Interviewer: What surface of the target does this binder cover?

Designer: The target is a bacterial antitoxin SocA-like Panacea domain-containing protein. The 72-residue minibinder covers a loop with aromatic side chains and the helices and loops around it. All structures and binding effects here are computed, not measured in a laboratory.

Interviewer: The target sequence is: MYRVIDVAQYIIRRCHLQGRSISNLKLQKILYFVQAQYLVTTGNKCFSEDIEAWDFGPVVPVAYHYYKAYGSANIPIFKRIGEKREMISSEDRMIIDEIIDECSKRSASALVQITHNQAPWKNHYAKGNNIIPPSEIKEYFK

The starting binder is: MESDDDLTEEEKQEPPYRAVQRLKETMSDEEADAVFDVAFARHPRPRTEDVSPAAWLRFYREAFAAARAELR

Computed backbone of the complex, before any changes:
Amino acid sequence: MYRVIDVAQYIIRRCHLQGRSISNLKLQKILYFVQAQYLVTTGNKCFSEDIEAWDFGPVVPVAYHYYKAYGSANIPIFKRIGEKREMISSEDRMIIDEIIDECSKRSASALVQITHNQAPWKNHYAKGNNIIPPSEIKEYFK
Amino acid sequence: MESDDDLTEEEKQEPPYRAVQRLKETMSDEEADAVFDVAFARHPRPRTEDVSPAAWLRFYREAFAAARAELR
């Protein structure tokens, strides 16, 4: 189980390697689908942090706040983190690379619309505790 | 009527997330792709308070208008 920031840095690096921009909004959508794929494939969470149902679809608040300073801009690769070592194991990269690549091809607005039509987000949006349980994500995508 | 006179009966009864979907329907795919990133950066989450559908629609109309102005 990873920290969400380590997963986010992998996603950002992978988007950059494919010549694709990645905003904070798009990052949040990709994090959600990565968690879903990992839950379905392994039965476990990829990252430990909670996913919440926000106006623009599922969001990982820890990751949102970490990258908030970039506003709507393309998130850069951080030299120290991107240079040292890959935190995601090769086995786990084999699980998540395809969903990262499929999501990275689409715009943030398209991904938002997809999540708005899915039960995990719909069931938890606009509640006082809007955390989307991993079990509901796993069940919906299985 | 105050703010409610600006809304249809459908708008008054919609869940708040439908405001984002309705406003997206007023723009091209290219505009929507650009505008959502800016709107999310400005207005990232629902308020934890209980607010009416009308208040959410106004909130997102303002957010999208501000996003469009920033992109010009």

How do they meet?

Designer: On the binder's third helix, F36 and F40 lie against target F56 and its surroundings, while D33 and D37 hydrogen-bond to target serines. The second and fourth helices add contacts. Each step ranks a variant against the parent, the best design so far.

Interviewer: Step one is E2L, at an N-terminal glutamate with no lasting target contact. Is it predicted to improve on the parent?

Designer: No, it is roughly equal, so the parent stays. The leucine doesn't settle on the target either, which probably explains the tie.

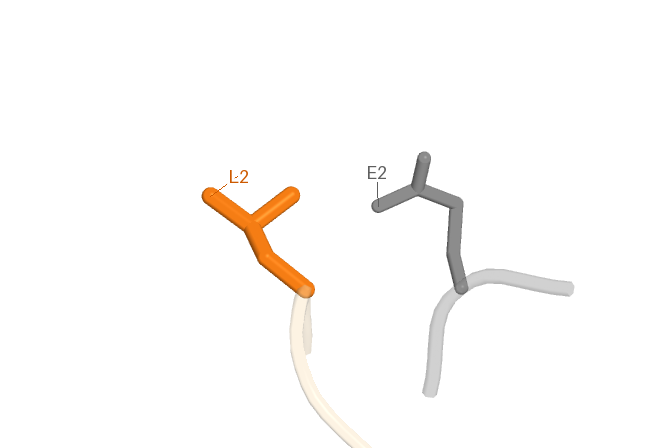
E2L, with no target residue near enough to draw; close-ups show the old side chain in gray, the new in orange and target residues in blue. The close-ups each come from a single predicted structure, whose polar contacts are dashed; some don't hold up in repeat predictions, and the text doesn't count them.

Interviewer: W56Q replaces a fourth-helix tryptophan that grazes target D55. True or false: predicted binding is less tight.

Designer: False, it is tighter, and W56Q is carried forward. The glutamine rests on target Y125, and binder F59 gains target D55 and F56, though binder P16 and F36 lose contacts. A slimmer, flexible side chain may let this helix sit better.

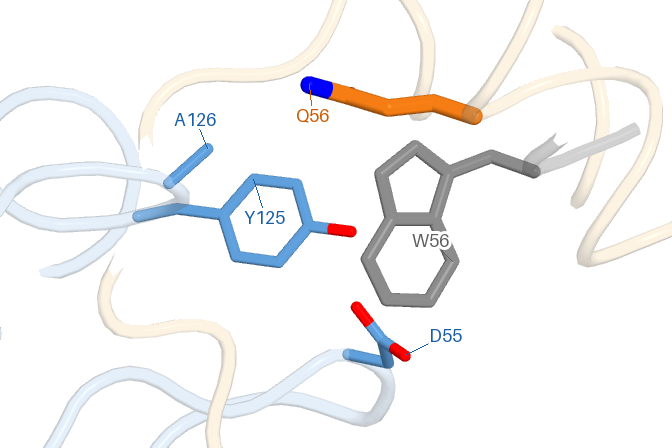
W56Q with target D55, Y125 and A126.

Interviewer: K24V changes a second-helix lysine lying against target S109 and Q113. Is modelled binding stronger or weaker?

Designer: Weaker, so lysine stays. The valine meets target F56, V112 and H116, but the binder shifts and its D33 loses a hydrogen bond to target S107. The new hydrophobic contacts apparently don't make up for the rearrangement.

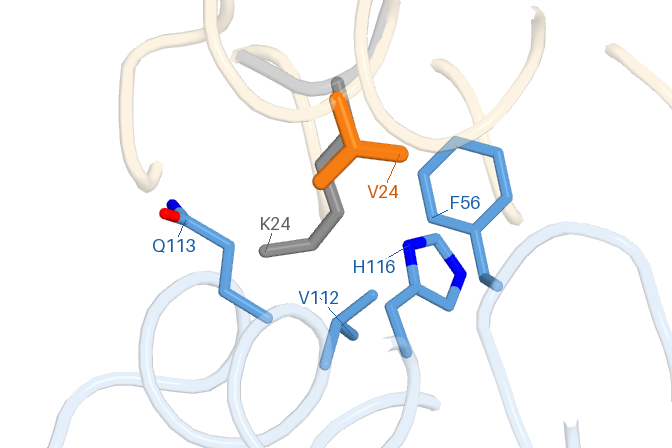
K24V with target F56, V112, Q113 and H116.

Interviewer: Next is D33S+D37I+Y60L. Binder D33 hydrogen-bonds to target S107 and S109, and binder D37 to target S23. Binder Y60 bonds to target Y125 and the D55 backbone, and leans on target F56. My budget covers only predicted improvements. Does this qualify?

Designer: It doesn't; predicted binding falls sharply and the parent stays. No reliable bound arrangement emerges, so there are no new contacts to describe. Disrupting several hydrogen bonds is a plausible cause, but no single mutation can be blamed.

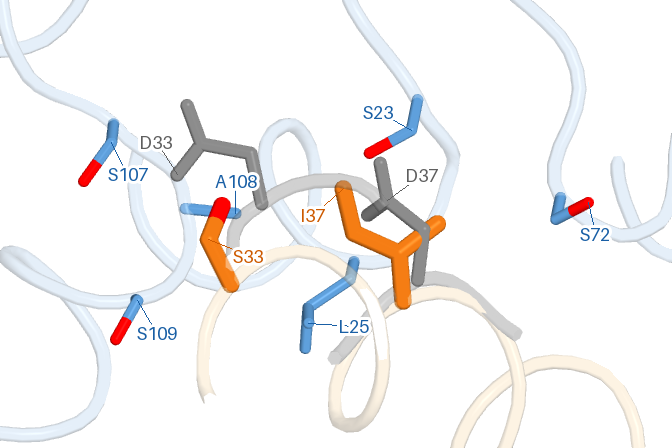
D37I and D33S with target S23, L25, S72, S107, A108 and S109.

Interviewer: Q56Y replaces the glutamine resting on target Y125. What does that do to predicted recognition?

Designer: Recognition suffers, and glutamine is kept. The tyrosine finds no stable partner, and binder F59 loses target D55 and F56. With tryptophan also ranking below glutamine, this position seems to suit large rings poorly.

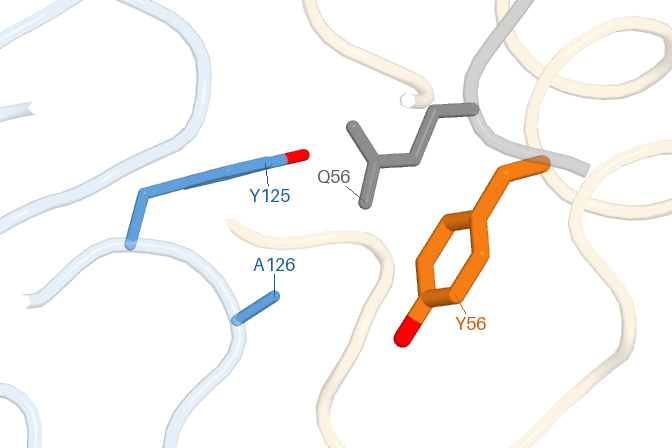
Q56Y with target Y125 and A126.

Interviewer: Take E2L+P16L+P44S. In the parent, E2 and second-helix P16 have no consistent contacts, while loop residue P44 sits on target W54 and Y64. Is the interaction expected to be reinforced?

Designer: Yes, likely reinforced, and this becomes the parent. Binder L2 nestles among target F33, I99, E102, C103, R106 and I114, its backbone hydrogen-bonding to R106, and binder M1 docks alongside. Binder L16 meets target V112, Q113 and H116, and binder S44 touches target F56. Covering a largely hydrophobic patch with the N-terminus probably helps, but E2L alone is neutral in step one, so any benefit seems to depend on other changes.

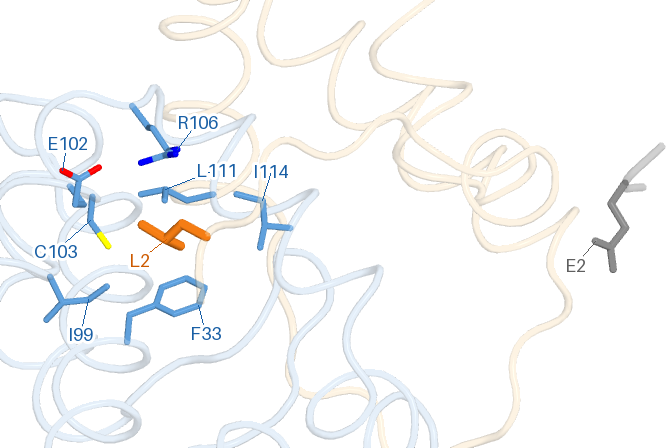
E2L with target F33, I99, E102, C103, R106, L111 and I114.

Interviewer: L2A+F40Y+Y60F alters that leucine, the phenylalanine against target N24, L25, F56, V59 and Y64, and the tyrosine bonded to target D55's backbone. Is it a predicted improvement?

Designer: No, a large step backward, and it is dropped. Binder A2 leaves the patch, Y40 loses target N24 and V59, and binder F60 lacks the hydroxyl for that bond. Any of these losses could contribute.

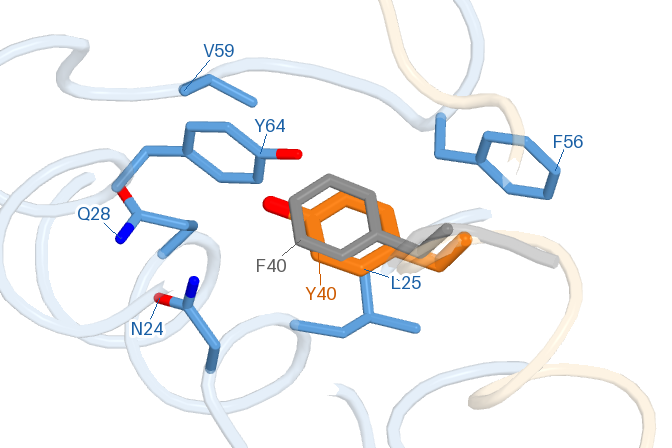
F40Y with target N24, L25, Q28, F56, V59 and Y64.

Interviewer: E11Q neutralizes a first-helix glutamate touching target N117. True or false: the variant is predicted to bind less tightly.

Designer: False; binding is roughly equal, and the parent stands. Glutamine keeps the same contact, suggesting that the charge matters little.

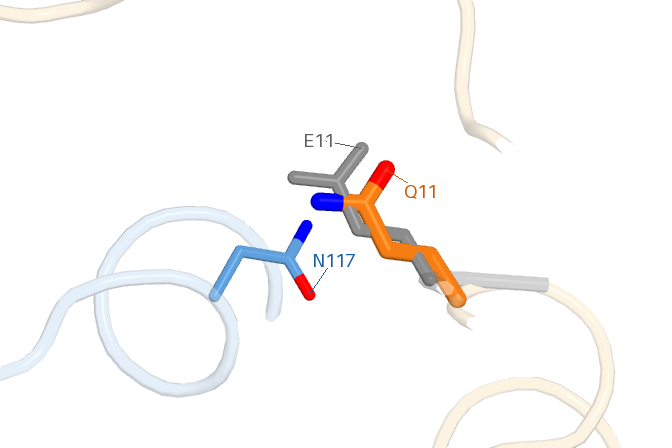
E11Q with target N117.

Interviewer: Y17A removes a second-helix ring that only brushes target Q113. Stronger or weaker in the prediction?

Designer: Neither; about equal, so it isn't adopted. Alanine brushes the same residue, and binder E14 gains a hydrogen bond to target H116. The ring appears dispensable in this parent.

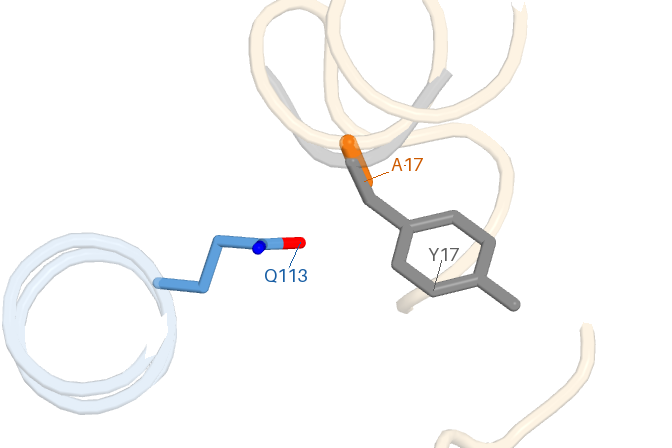
Y17A with target Q113.

Interviewer: Now L7V+R47K+F64T. Binder L7, in a loop, skims target N117. Binder R47, in another, forms a salt bridge with target D55 and hydrogen bonds with target Y125 and A126. Fourth-helix F64 lies on target F56. Does this earn a place in my budget?

Designer: It doesn't; computed binding drops steeply. Binder V7 and T64 touch the same partners as before, but K47 loses its hold. Lysine keeps the charge yet may not reproduce arginine's spread of hydrogen bonds, although this step doesn't isolate that mutation.

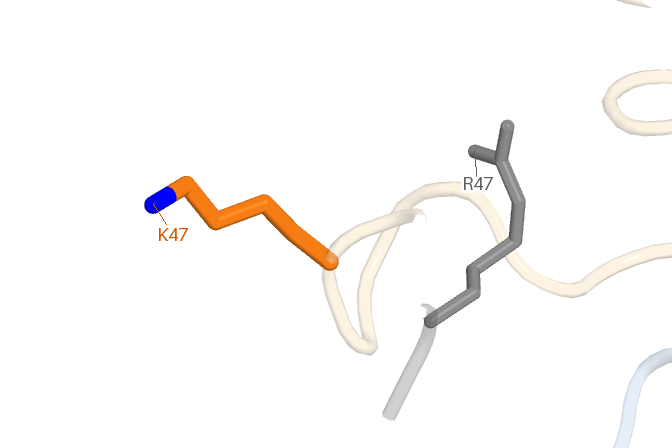
R47K, with no target residue near enough to draw.

Interviewer: A39I enlarges a third-helix alanine just within reach of target F56. How does modelled recognition respond?

Designer: It suffers badly, so alanine stays. Isoleucine presses on target F56, while binder S44 loses that residue and binder R47 loses its backbone bond to target A126. The branched side chain may crowd the interface and displace the neighboring binder loop.

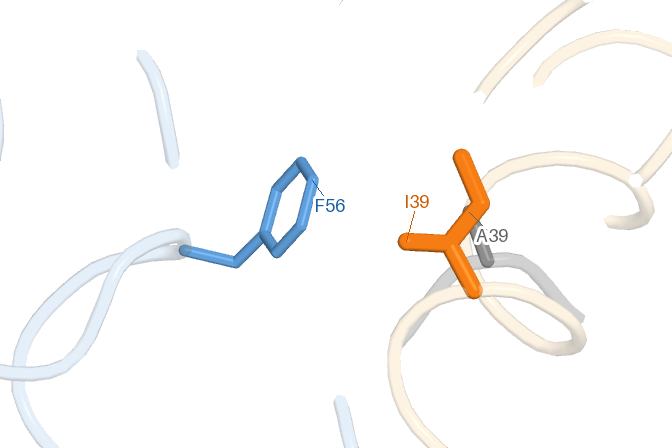
A39I with target F56.

Interviewer: Consider F36Q+D37N+F64L. Binder F36 contacts target L25, F56, S109 and V112; binder D37 bonds to target S23 and touches S72; binder F64 meets target F56. Is reinforcement expected?

Designer: No, the interaction is likely undermined severely, and the parent stays. Binder Q36 loses target L25 and V112, binder N37 keeps only the hydrogen bond, and binder L64 still reaches target F56. Reduced hydrophobic cover is a reasonable explanation, though the effects can't be separated.

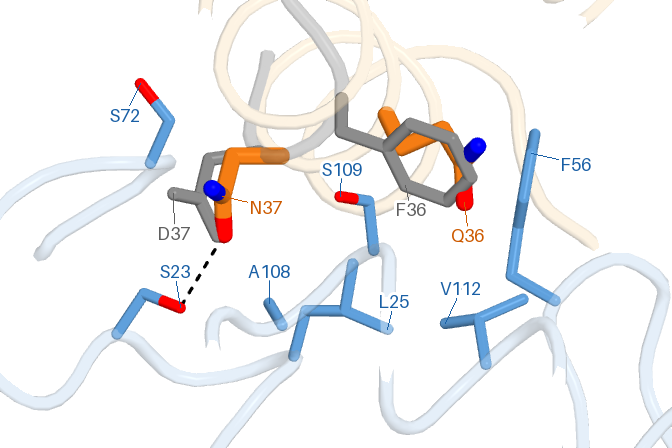
F36Q and D37N with target S23, L25, F56, S72, A108, S109 and V112.

Interviewer: A32I changes a third-helix alanine with no persistent target contact. Is it predicted to beat the parent?

Designer: Yes, it is an improvement and is carried forward. Isoleucine only grazes target S109, which hardly explains the gain. The effect may be indirect: binder D33 gains a hydrogen bond to the target S109 backbone, and binder A39 settles against target F56.

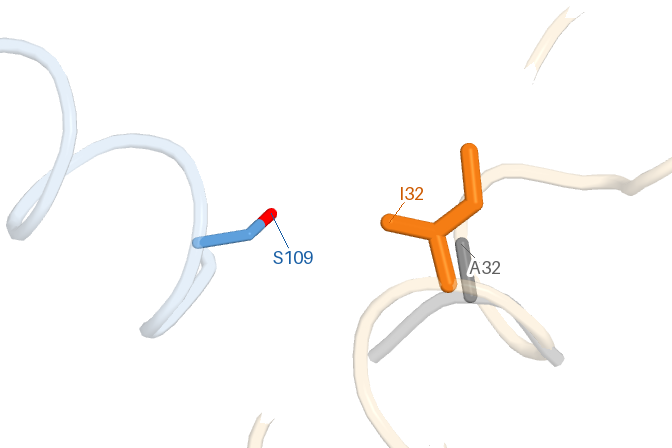
A32I with target S109.

Interviewer: D37E lengthens the aspartate that bonds to target S23 and touches S72. True or false: computed binding loosens.

Designer: False; it is about level, and aspartate stays. Glutamate keeps the hydrogen bond and rests on target L25 instead of S72. Either acid seems able to reach its hydrogen-bond partner.

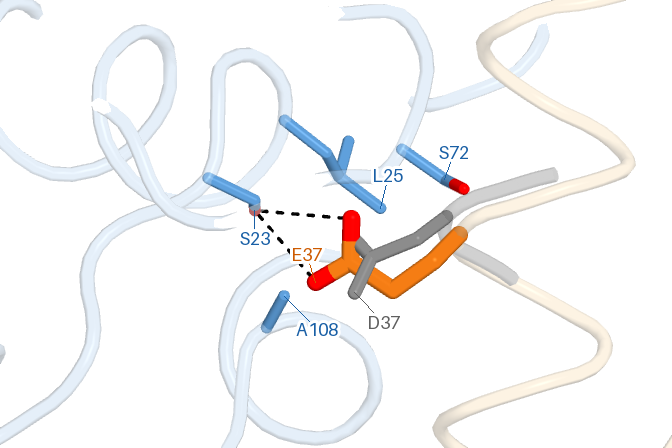
D37E with target S23, L25, S72 and A108.

Interviewer: In L2I+R45P+Q56R, the old leucine fills the patch around target F33, the loop arginine skims target W54 and D55, and the glutamine touches target Y125. Is predicted binding stronger or weaker?

Designer: Neither, so the parent is unchanged. Binder I2 holds part of the patch, P45 makes no lasting contact, and R56 keeps target Y125 while hydrogen-bonding to target H116. Each may be tolerated, or gains and losses may cancel.

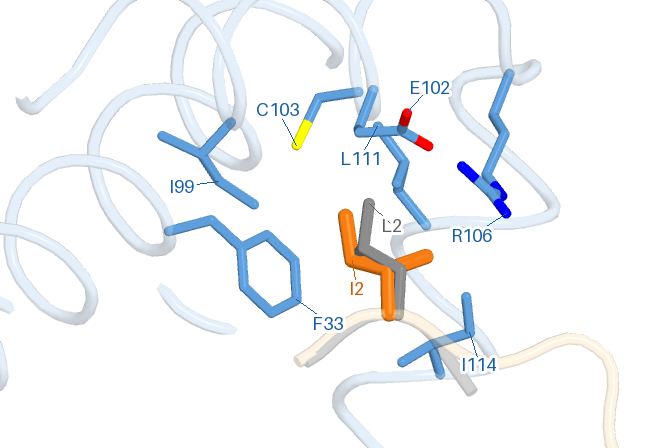
L2I with target F33, I99, E102, C103, R106, L111 and I114.

Interviewer: E49V replaces a loop glutamate lightly touching target A126. Does it qualify for the budget?

Designer: It doesn't; predicted binding is flat. Valine touches that residue just as lightly, so the side chain is probably peripheral.

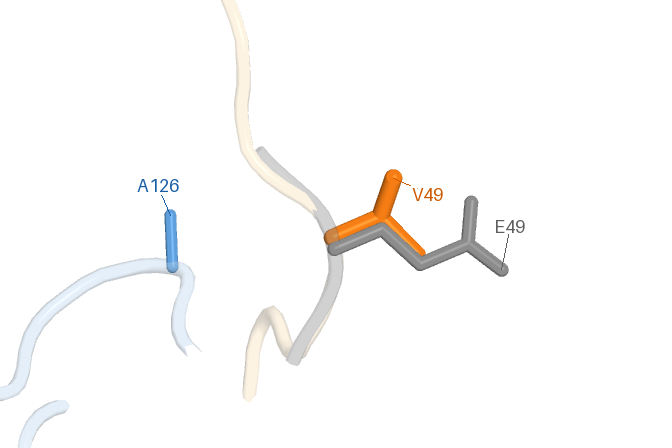
E49V with target A126.

Interviewer: Which design ranks best overall?

Designer: The one carrying E2L+P16L+A32I+P44S+W56Q. It is predicted to bind far better than the start, with a confidently modelled interface.

Its sequence is: MLSDDDLTEEEKQEPLYRAVQRLKETMSDEEIDAVFDVAFARHSRPRTEDVSPAAQLRFYREAFAAARAELR

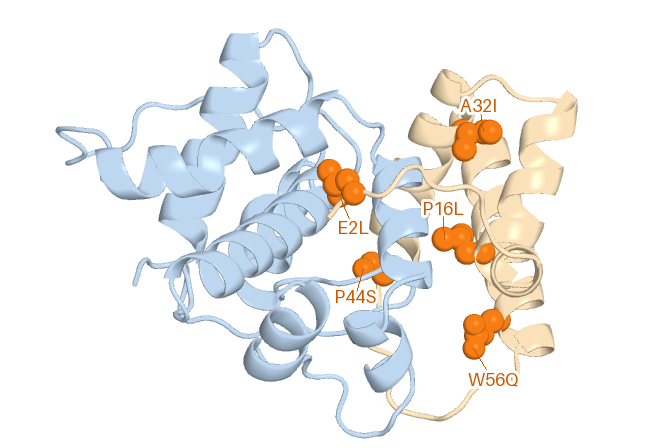
The whole final complex, with the target pale blue, the binder pale orange and side chains that differ from the start as orange spheres.

Interviewer: What does this target want from a binder?

Designer: The predictions favor aromatic cover around target F56, supplied by binder F36, F40, F59, Y60 and F64. Polar contacts border it: binder D33 and an acid at 37 meet target serines, while binder R47 and the Y60 hydroxyl engage target D55. They also favor a hydrophobic N-terminus, with leucine or perhaps isoleucine at 2 against target F33 and I99, in a binder that also has L16 and S44. Much of this rests on combined mutations, so individual contributions are uncertain.

Single mutations give clearer predicted preferences in the binder: isoleucine over alanine at 32, a small residue at 39 and flexible, polar glutamine at 56, with some freedom at 11, 17 and 49. The predictions argue against valine at 24, branched bulk at 39, large rings at 56, and combinations that strip away the central aromatics or the hydrogen bonds around them.